The surface this antibody covered, on a transcriptional regulator from Actinomycetes, took in an exposed loop, the helices around it and a little of a neighbouring sheet. It mixed acidic and basic side chains with some nonpolar patches.

Here is the target: MTKRRYTCGLDAAIAVMGGKWKGLILFSLGDGPLRFGELGRTVSGISERILILQLREMEASGLVHREVHPQVPPKVEYSLTAFGRSLNDALAPLGEWGEEHLERIEAIP

And here is the starting antibody Fv: VH: QVQLVQSGAEVKKPGASVKVSCKAFGYTFERYNIHWVRQAPGQGLEWVGWIIINDALTKYAQKFQGRVTMTRDTSISTAYMELSRLRSDDTAVYYCARGANTTSSPGLAVWGQGTMVTVSS VL: DIQMTQSPSSVSASVGDRVTIACRASQDIRDFLNWYQQRPGKAPQLLIYAADKLQSGVPSRFSGSGSGTDFTLTINSLQPEDFATYYCQQFGSGARTFGGGTKLEIK

Modelled complex:
């Protein structure tokens, strides 16, 4: 994250979670940790290359934690940080709004 | 208003299978995960597994691998847990519970009433 | 799987008392810990999620603390409705596990 001034809280929030995929990844991790392949299945339509890039960005932004569990074979899991969980909680009403208006949104040219 | 309603009690013989249903009301069924948790008489809670309703991805506790199948039918907002090759120690109350996948906390906030499954010869 | 050890297995207390229940994980689970209350004959109810977050509708006399491997549930000023069994539950890996439970009984 580069240093910059934000016009308001919404501007700051969009800068952190903006784009097609970050909100969906946060959503998918809301029930606990998932492996990379599990995320790829639950975030419909995301390519492996894009998922790698998104997770790297979200880890750098402090939204997602990557854990390597000491076992054989090693288990790598992704999870929300406290910061990521707080953002996911803040996004919940927006998701509900989208569901409420889904038919209208789908009709947008 | 959010509610999970489970099928009624079952009595089974060892070696049989049981399929417990969990019908969801008052929310968008596809947007939340369903967990299954059991409790033997006088015992603590035991997690059986979960299903991501949207794509049917499942995870099961290791002790149930190969004996449990979790499914759903989104057209009727219903999740299912089938446990096969039943043993007497599978006697328990089986609960479904909604996970915190989209708009709720990570904990199991909404529980069904439970389904008693009794396995006896 | 991650093992969860609760202590004590039971505790006797009076209305108005402060009670602390401990839960220990076999490995580091950061803050990935929930607490549940179960009254006899009823389904469990979520009290605390993510170690210290109070679930909506839960009285403020309940609080959670801890991270890593050691966690506590505290009940300040016990009320008659608080006599129940309490469970911790980890979600730090793909498989969830519950603690063995702590039965809180009226003295």
């Amino acid at each position: 994250m580069t240093k910059r001034r934000y016009t308001c809280g919404l501007d700051a929030a969009i800068a952190v979670m903006g784009g097609k995929w970050k909100g969906l990844i946060l959503f998918s991790l809301g029930d606990g940790p998932l492996r990379f392949g599990e995320l790829g299945r639950t975030v419909s339509g995301i390519s492996e290359r894009i998922l790698i890039l998104q997770l790297r960005e979200m880890e750098a932004s402090g939204l997602v934690h990557r854990e390597v569990h000491p076992q054989v074979p090693p288990k790598v899991e992704y999870s929300l940080t406290a910061f990521g969980r707080s953002l996911n909680d803040a996004l919940a009403p927006l998701g509900e709004w989208g569901e409420e208006h889904l038919e209208r949104i789908e009709a947008i040219p | 208003q959010v509610q999970l309603v489970q099928s009624g009690a079952e009595v089974k013989k060892p070696g049989a299978s049981v399929k417990v249903s969990c019908k969801a009301f008052g929310y968008t069924f596809e947007r939340y995960n369903i967990h299954w948790v059991r409790q033997a008489p006088g015992q603590g809670l035991e997690w059986v597994g979960w299903i991501i309703i949207n794509d049917a991805l499942t995870k099961y506790a290791q002790k149930f691998q190969g004996r449990v199948t979790m499914t759903r039918d989104t057209s009727i907002s219903t999740a299912y847990m089938e446990l096969s090759r039943l043993r007497s120690d599978d006697t328990a109350v089986y609960y479904c519970a909604r996970g915190a996948n989209t708009t709720s906390s990570p904990g199991l906030a909404v529980w069904g009433q439970g389904t008693m499954v009794t396995v006896s010869s | 799987d991650i093992q969860m050890t609760q202590s004590p297995s039971s505790v006797s207390a009076s209305v108005g008392d402060r009670v602390t229940i401990a839960c220990r994980a076999s490995q580091d689970i950061r803050d990935f810990l929930n607490w549940y209350q179960q009254r006899p004959g009823k389904a469990p109810q979520l009290l605390i999620y993510a170690a210290d977050k109070l679930q909506s509708g839960v009285p403020s006399r309940f609080s959670g603390s801890g991270s890593g491997t050691d966690f506590t549930l505290t009940i300040n000023s016990l009320q008659p409705e608080d006599f129940a069994t309490y469970y911790c539950q980890q979600f730090g890996s793909g498989a969830r596990t519950f603690g063995g439970g702590t039965k809180l009984e009226i003295k």

Residues are numbered sequentially along each chain. Structures and outcomes alike were computed, not measured, with each change judged by how a model rated the predicted interface.

The first design changed heavy-chain T to A at position 102 and T to F at position 103, and it outperformed the start in silico. The alanine largely withdrew from target F27, while the phenylalanine lay against target F27, A92 and G95, its backbone hydrogen-bonding to N88. Threonine 103 had reached only A92, so the ring plausibly covered this nonpolar patch better. Both changes were carried forward in the incumbent, our best design so far.

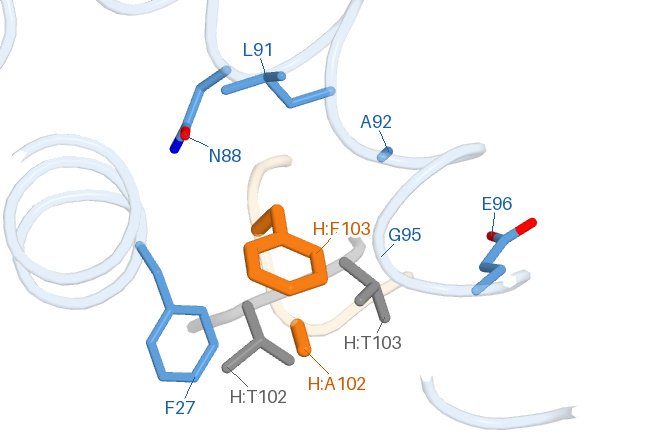
Heavy-chain T to A at position 102 and T to F at position 103 near target F27, A92 and G95, with old side chains gray, new ones orange and target residues blue. Throughout, dashed lines are the polar contacts of just the one model drawn; the discussion ignores those that don't recur across predictions.

Next came light-chain G to Y at position 94 and R to Y at position 96, a pair predicted to be very harmful. Tyrosine 96 kept the hydrogen bond to the backbone of target D31 but, being neutral, lost arginine's salt bridge. Tyrosine 94 only grazed target P33, R35 and E77. Lost charge pairing and poorly placed bulk were both possible causes.

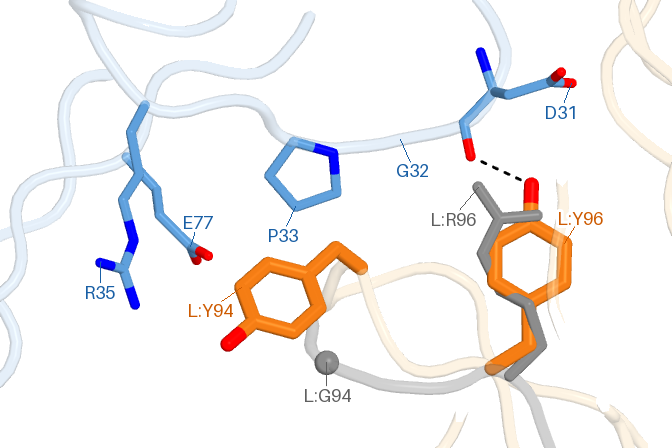
Light-chain G to Y at position 94 and R to Y at position 96, near target D31, P33 and R35.

With heavy-chain A to V at position 102 and light-chain S to D at position 93, the design was predicted to bind more weakly than the incumbent. Valine gained packing against target F27 and N88, so extra contact was not enough. The aspartate sat loosely near target K75 and E77, and the latter may have repelled it.

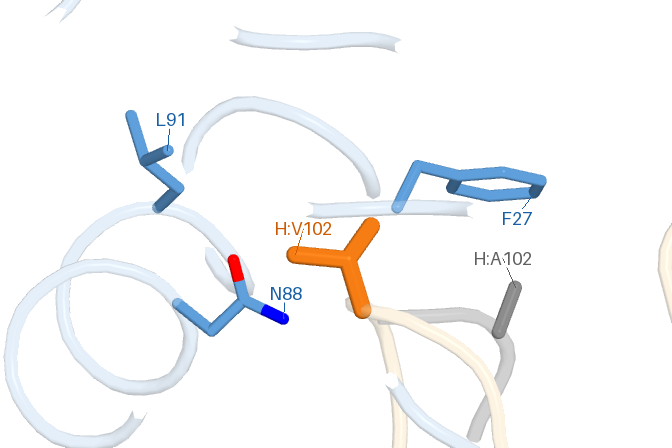
Heavy-chain A to V at position 102, beside target F27, N88 and L91.

Heavy-chain F to G at position 103, with light-chain Y to R at position 49, underperformed in silico. Glycine kept the backbone bond to target N88 but surrendered the ring's packing on F27, A92 and G95. The arginine turned a hydrogen bond with target D89 into a salt bridge, which apparently could not compensate.

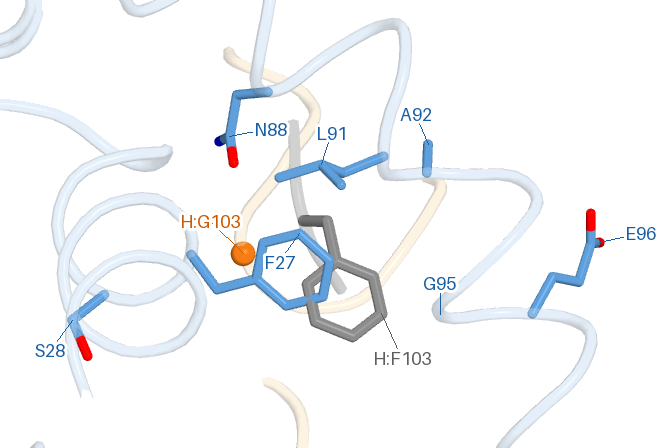
Heavy-chain F to G at position 103, facing target F27, A92 and G95.

Changing heavy-chain I to L at position 52 and light-chain F to N at position 91 was predicted to be harmful. Leucine met target T42 just as isoleucine had. The likelier cost was at 91, where a ring resting on target G32 and R85 gave way to a small amide that merely brushed the loop.

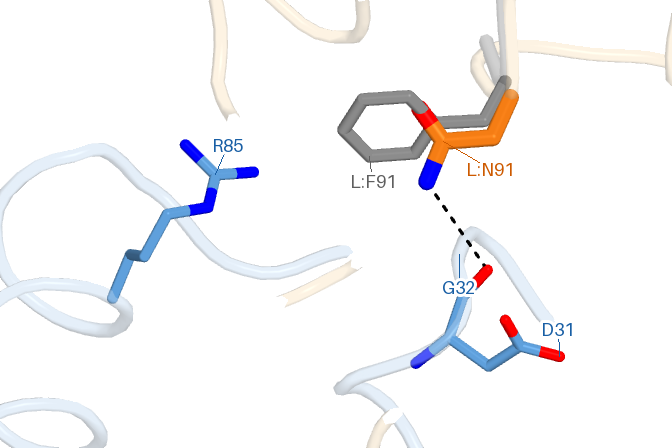
Light-chain F to N at position 91, with target D31, G32 and R85.

The design with heavy-chain L to F at position 57 and K to R at position 59 underperformed in silico. Arginine preserved the salt bridge to target E38. Leucine had touched both E38 and R41 of the target, whereas phenylalanine met only R41, perhaps because a flat ring fitted less well there.

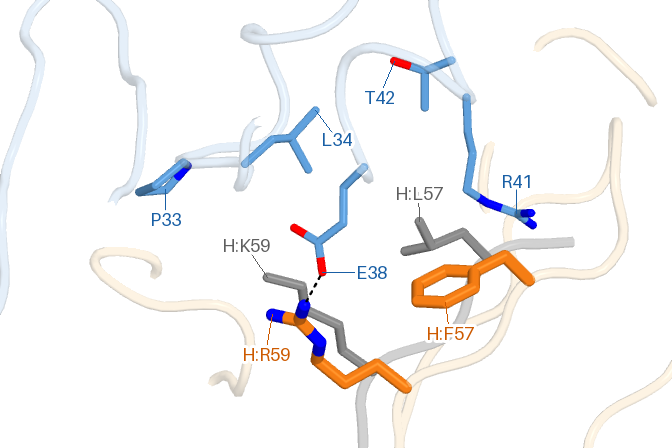
Heavy-chain L to F at position 57 and K to R at position 59, near target E38 and R41.

Then came heavy-chain N to R at position 33 and light-chain G to Q at position 94, and this design was predicted to bind far more tightly. Asparagine had hydrogen-bonded to target D31; arginine packed against it, bonded to its backbone and paired with its charge. Where glycine had made no steady contact, glutamine rested on target P33 and hydrogen-bonded to that residue's backbone and to E38. Together these gains seemed to outweigh losses elsewhere, including the salt bridge from heavy-chain K59 to target E38. This became the incumbent.

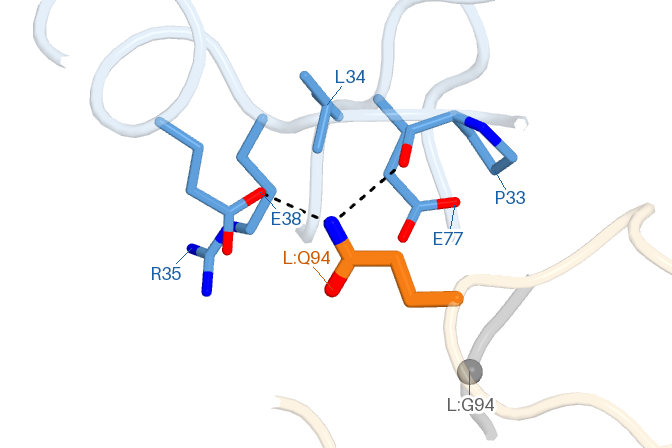
Light-chain G to Q at position 94, beside target P33 and E38.

Heavy-chain D to T at position 55 and N to K at position 101 were predicted to be harmless, leaving things about level. Glancing contacts became packing, threonine on target R41 and lysine on target E96, but the lysine formed no salt bridge. The incumbent stayed.

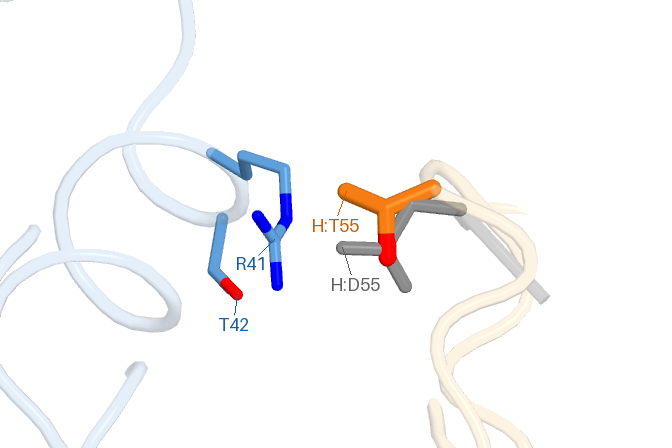
Heavy-chain D to T at position 55, with target R41 and T42.

Light-chain Y to F at position 49 and Q to Y at position 94 underperformed badly in silico. Without its hydroxyl, residue 49 lost its hold on target D89. Tyrosine 94 engaged target R35 in place of P33 and E38. Either loss of well-placed hydrogen bonding could have contributed.

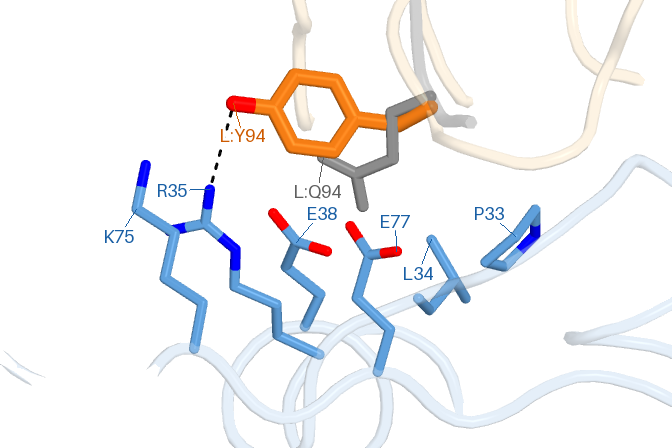
Light-chain Q to Y at position 94, among target P33, R35 and E38.

Heavy-chain L to G at position 57, with light-chain S to G at position 93, was predicted to be very harmful. Residue 93 still skimmed target P33, but leucine's packing on target E38 disappeared. The glycines may also have loosened their loops.

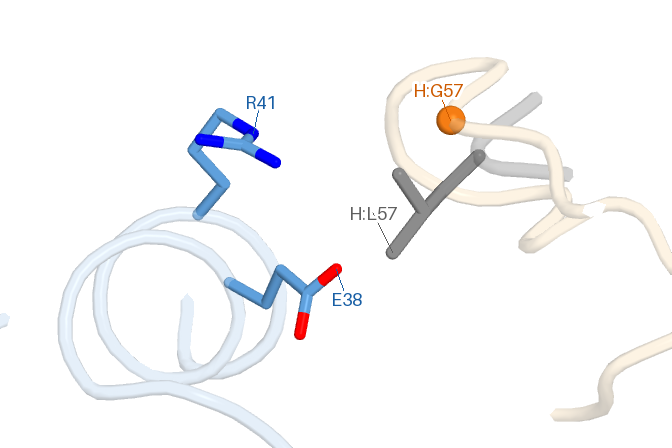
Heavy-chain L to G at position 57, opposite target E38 and R41.

With light-chain R to L at position 30 and S to F at position 93, the antibody was predicted to bind far more weakly. Leucine stayed against target H65 but could not make arginine's hydrogen bond to S79. Phenylalanine reached target H69, whereas serine had lightly touched P33.

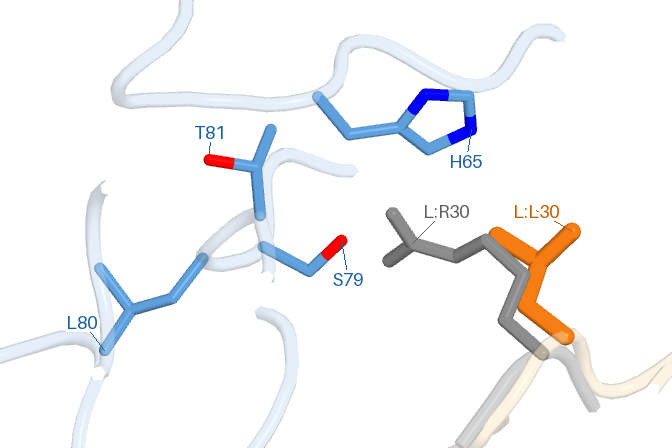
Light-chain R to L at position 30, near target H65 and S79.

Heavy-chain D to N at position 55 and P to D at position 106 underperformed in silico. Faint contacts became hydrogen bonds, from asparagine to target T42 and from the aspartate's backbone to that of target G30. But light-chain F91 and R96 lost their packing on target R85 and D31, respectively, hinting that proline's rigidity helped position its neighbours.

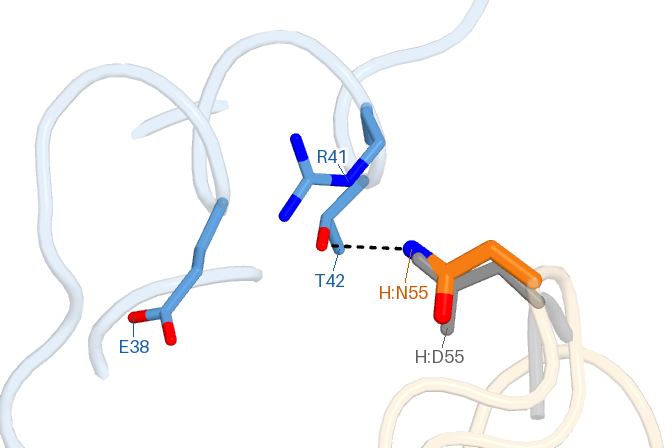
Heavy-chain D to N at position 55, beside target R41 and T42.

Changing heavy-chain R to N at position 33 and P to G at position 106 was predicted to be harmful. Asparagine still hydrogen-bonded to target D31, but the salt bridge went. Glycine bonded to the backbone of target G30, and the same light-chain packing was lost again, so either change might have been responsible.

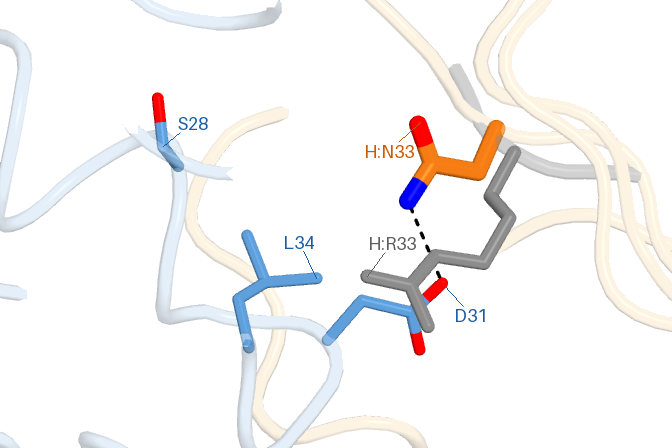
Heavy-chain R to N at position 33, with target S28, D31 and L34.

Light-chain R to Q at position 30 and S to F at position 93 underperformed by a wide margin in silico. Glutamine scarcely reached target H65 and made no bond to S79, while phenylalanine again lay on target H69. Both replacements of this arginine came with that phenylalanine, so their effects could not be separated.

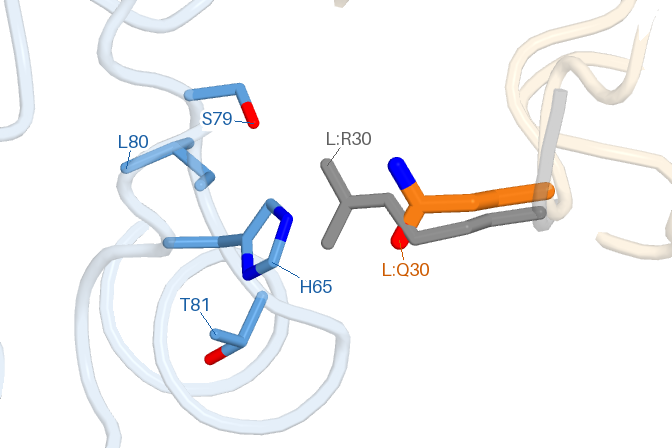
Light-chain R to Q at position 30, near target H65 and S79.

The design with heavy-chain S to N at position 105 and light-chain Y to L at position 49 was predicted to bind much more weakly. Residue 105 was marginal to the interface before and after. Leucine lost tyrosine's hydrogen bond and packing with target D89, again suggesting that this framework residue mattered.

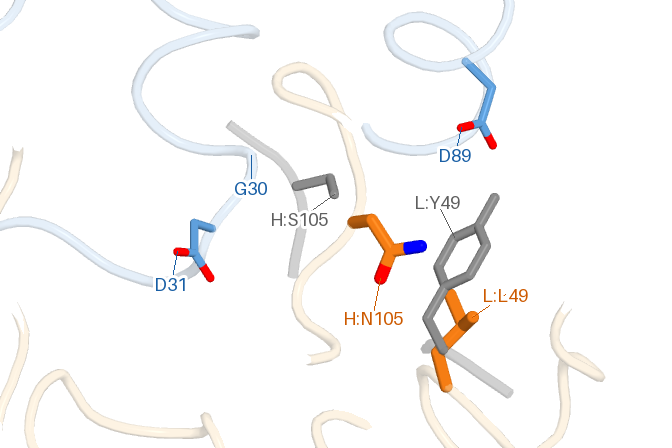
Heavy-chain S to N at position 105 and light-chain Y to L at position 49, with target G30, D31 and D89.

Heavy-chain T to I at position 28 and P to S at position 106 were predicted to be harmful. Residue 28 went from grazing target E99 to packing on target L102, and serine bonded backbone to backbone with target G30. Yet light-chain F91 and R96 lost packing, as in every design lacking this proline.

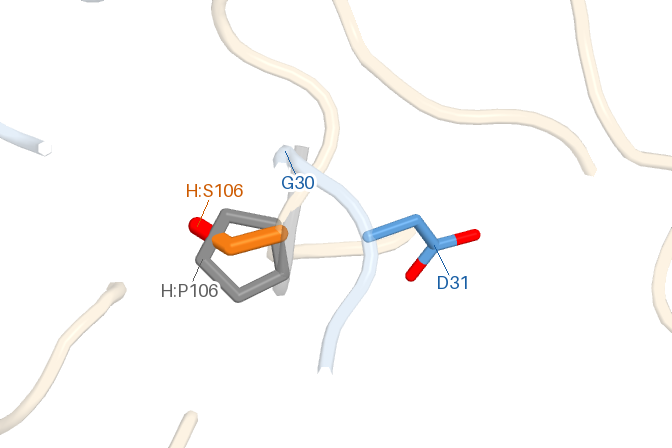
Heavy-chain P to S at position 106, beside target G30 and D31.

The best overall was therefore the seventh design, carrying heavy-chain R33, A102 and F103 and light-chain Q94. It was predicted to bind far more tightly than the start, with a confidently modelled interface.

Here is its sequence: VH: QVQLVQSGAEVKKPGASVKVSCKAFGYTFERYRIHWVRQAPGQGLEWVGWIIINDALTKYAQKFQGRVTMTRDTSISTAYMELSRLRSDDTAVYYCARGANAFSSPGLAVWGQGTMVTVSS VL: DIQMTQSPSSVSASVGDRVTIACRASQDIRDFLNWYQQRPGKAPQLLIYAADKLQSGVPSRFSGSGSGTDFTLTINSLQPEDFATYYCQQFGSQARTFGGGTKLEIK

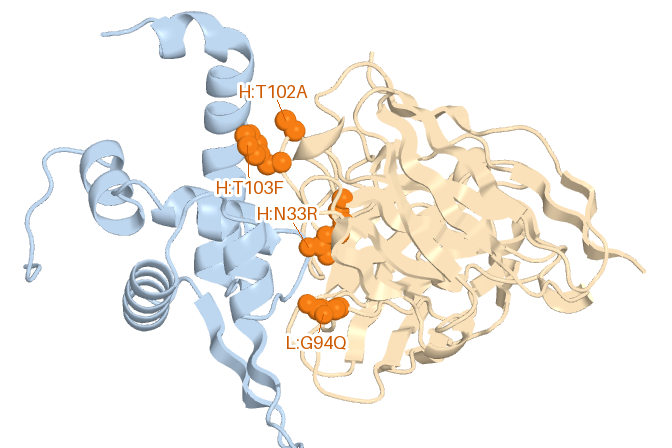
The whole final complex, with the target pale blue, the binder pale orange and side chains that differ from the start as orange spheres.

So what did this target want? The predictions favored positive charge around target D31, from heavy-chain R33 and light-chain R96, with a hydrogen bond from heavy-chain H35. They favored an aromatic ring at heavy-chain 103 over target F27 and G95, a small neighbour at 102, and a slender polar side chain at light-chain 94 reaching target P33 and E38. Around these, they favored keeping light-chain R30 on target H65 and S79, light-chain Y49 on target D89, light-chain F91 on target R85, and heavy-chain L57 on target E38.

They disfavored tyrosine at light-chain 94, replacing light-chain S93 or heavy-chain P106, and trimming packed side chains to glycine. Because changes came in pairs, each single-position preference remained an inference, but new contacts alone were no guarantee of a better prediction.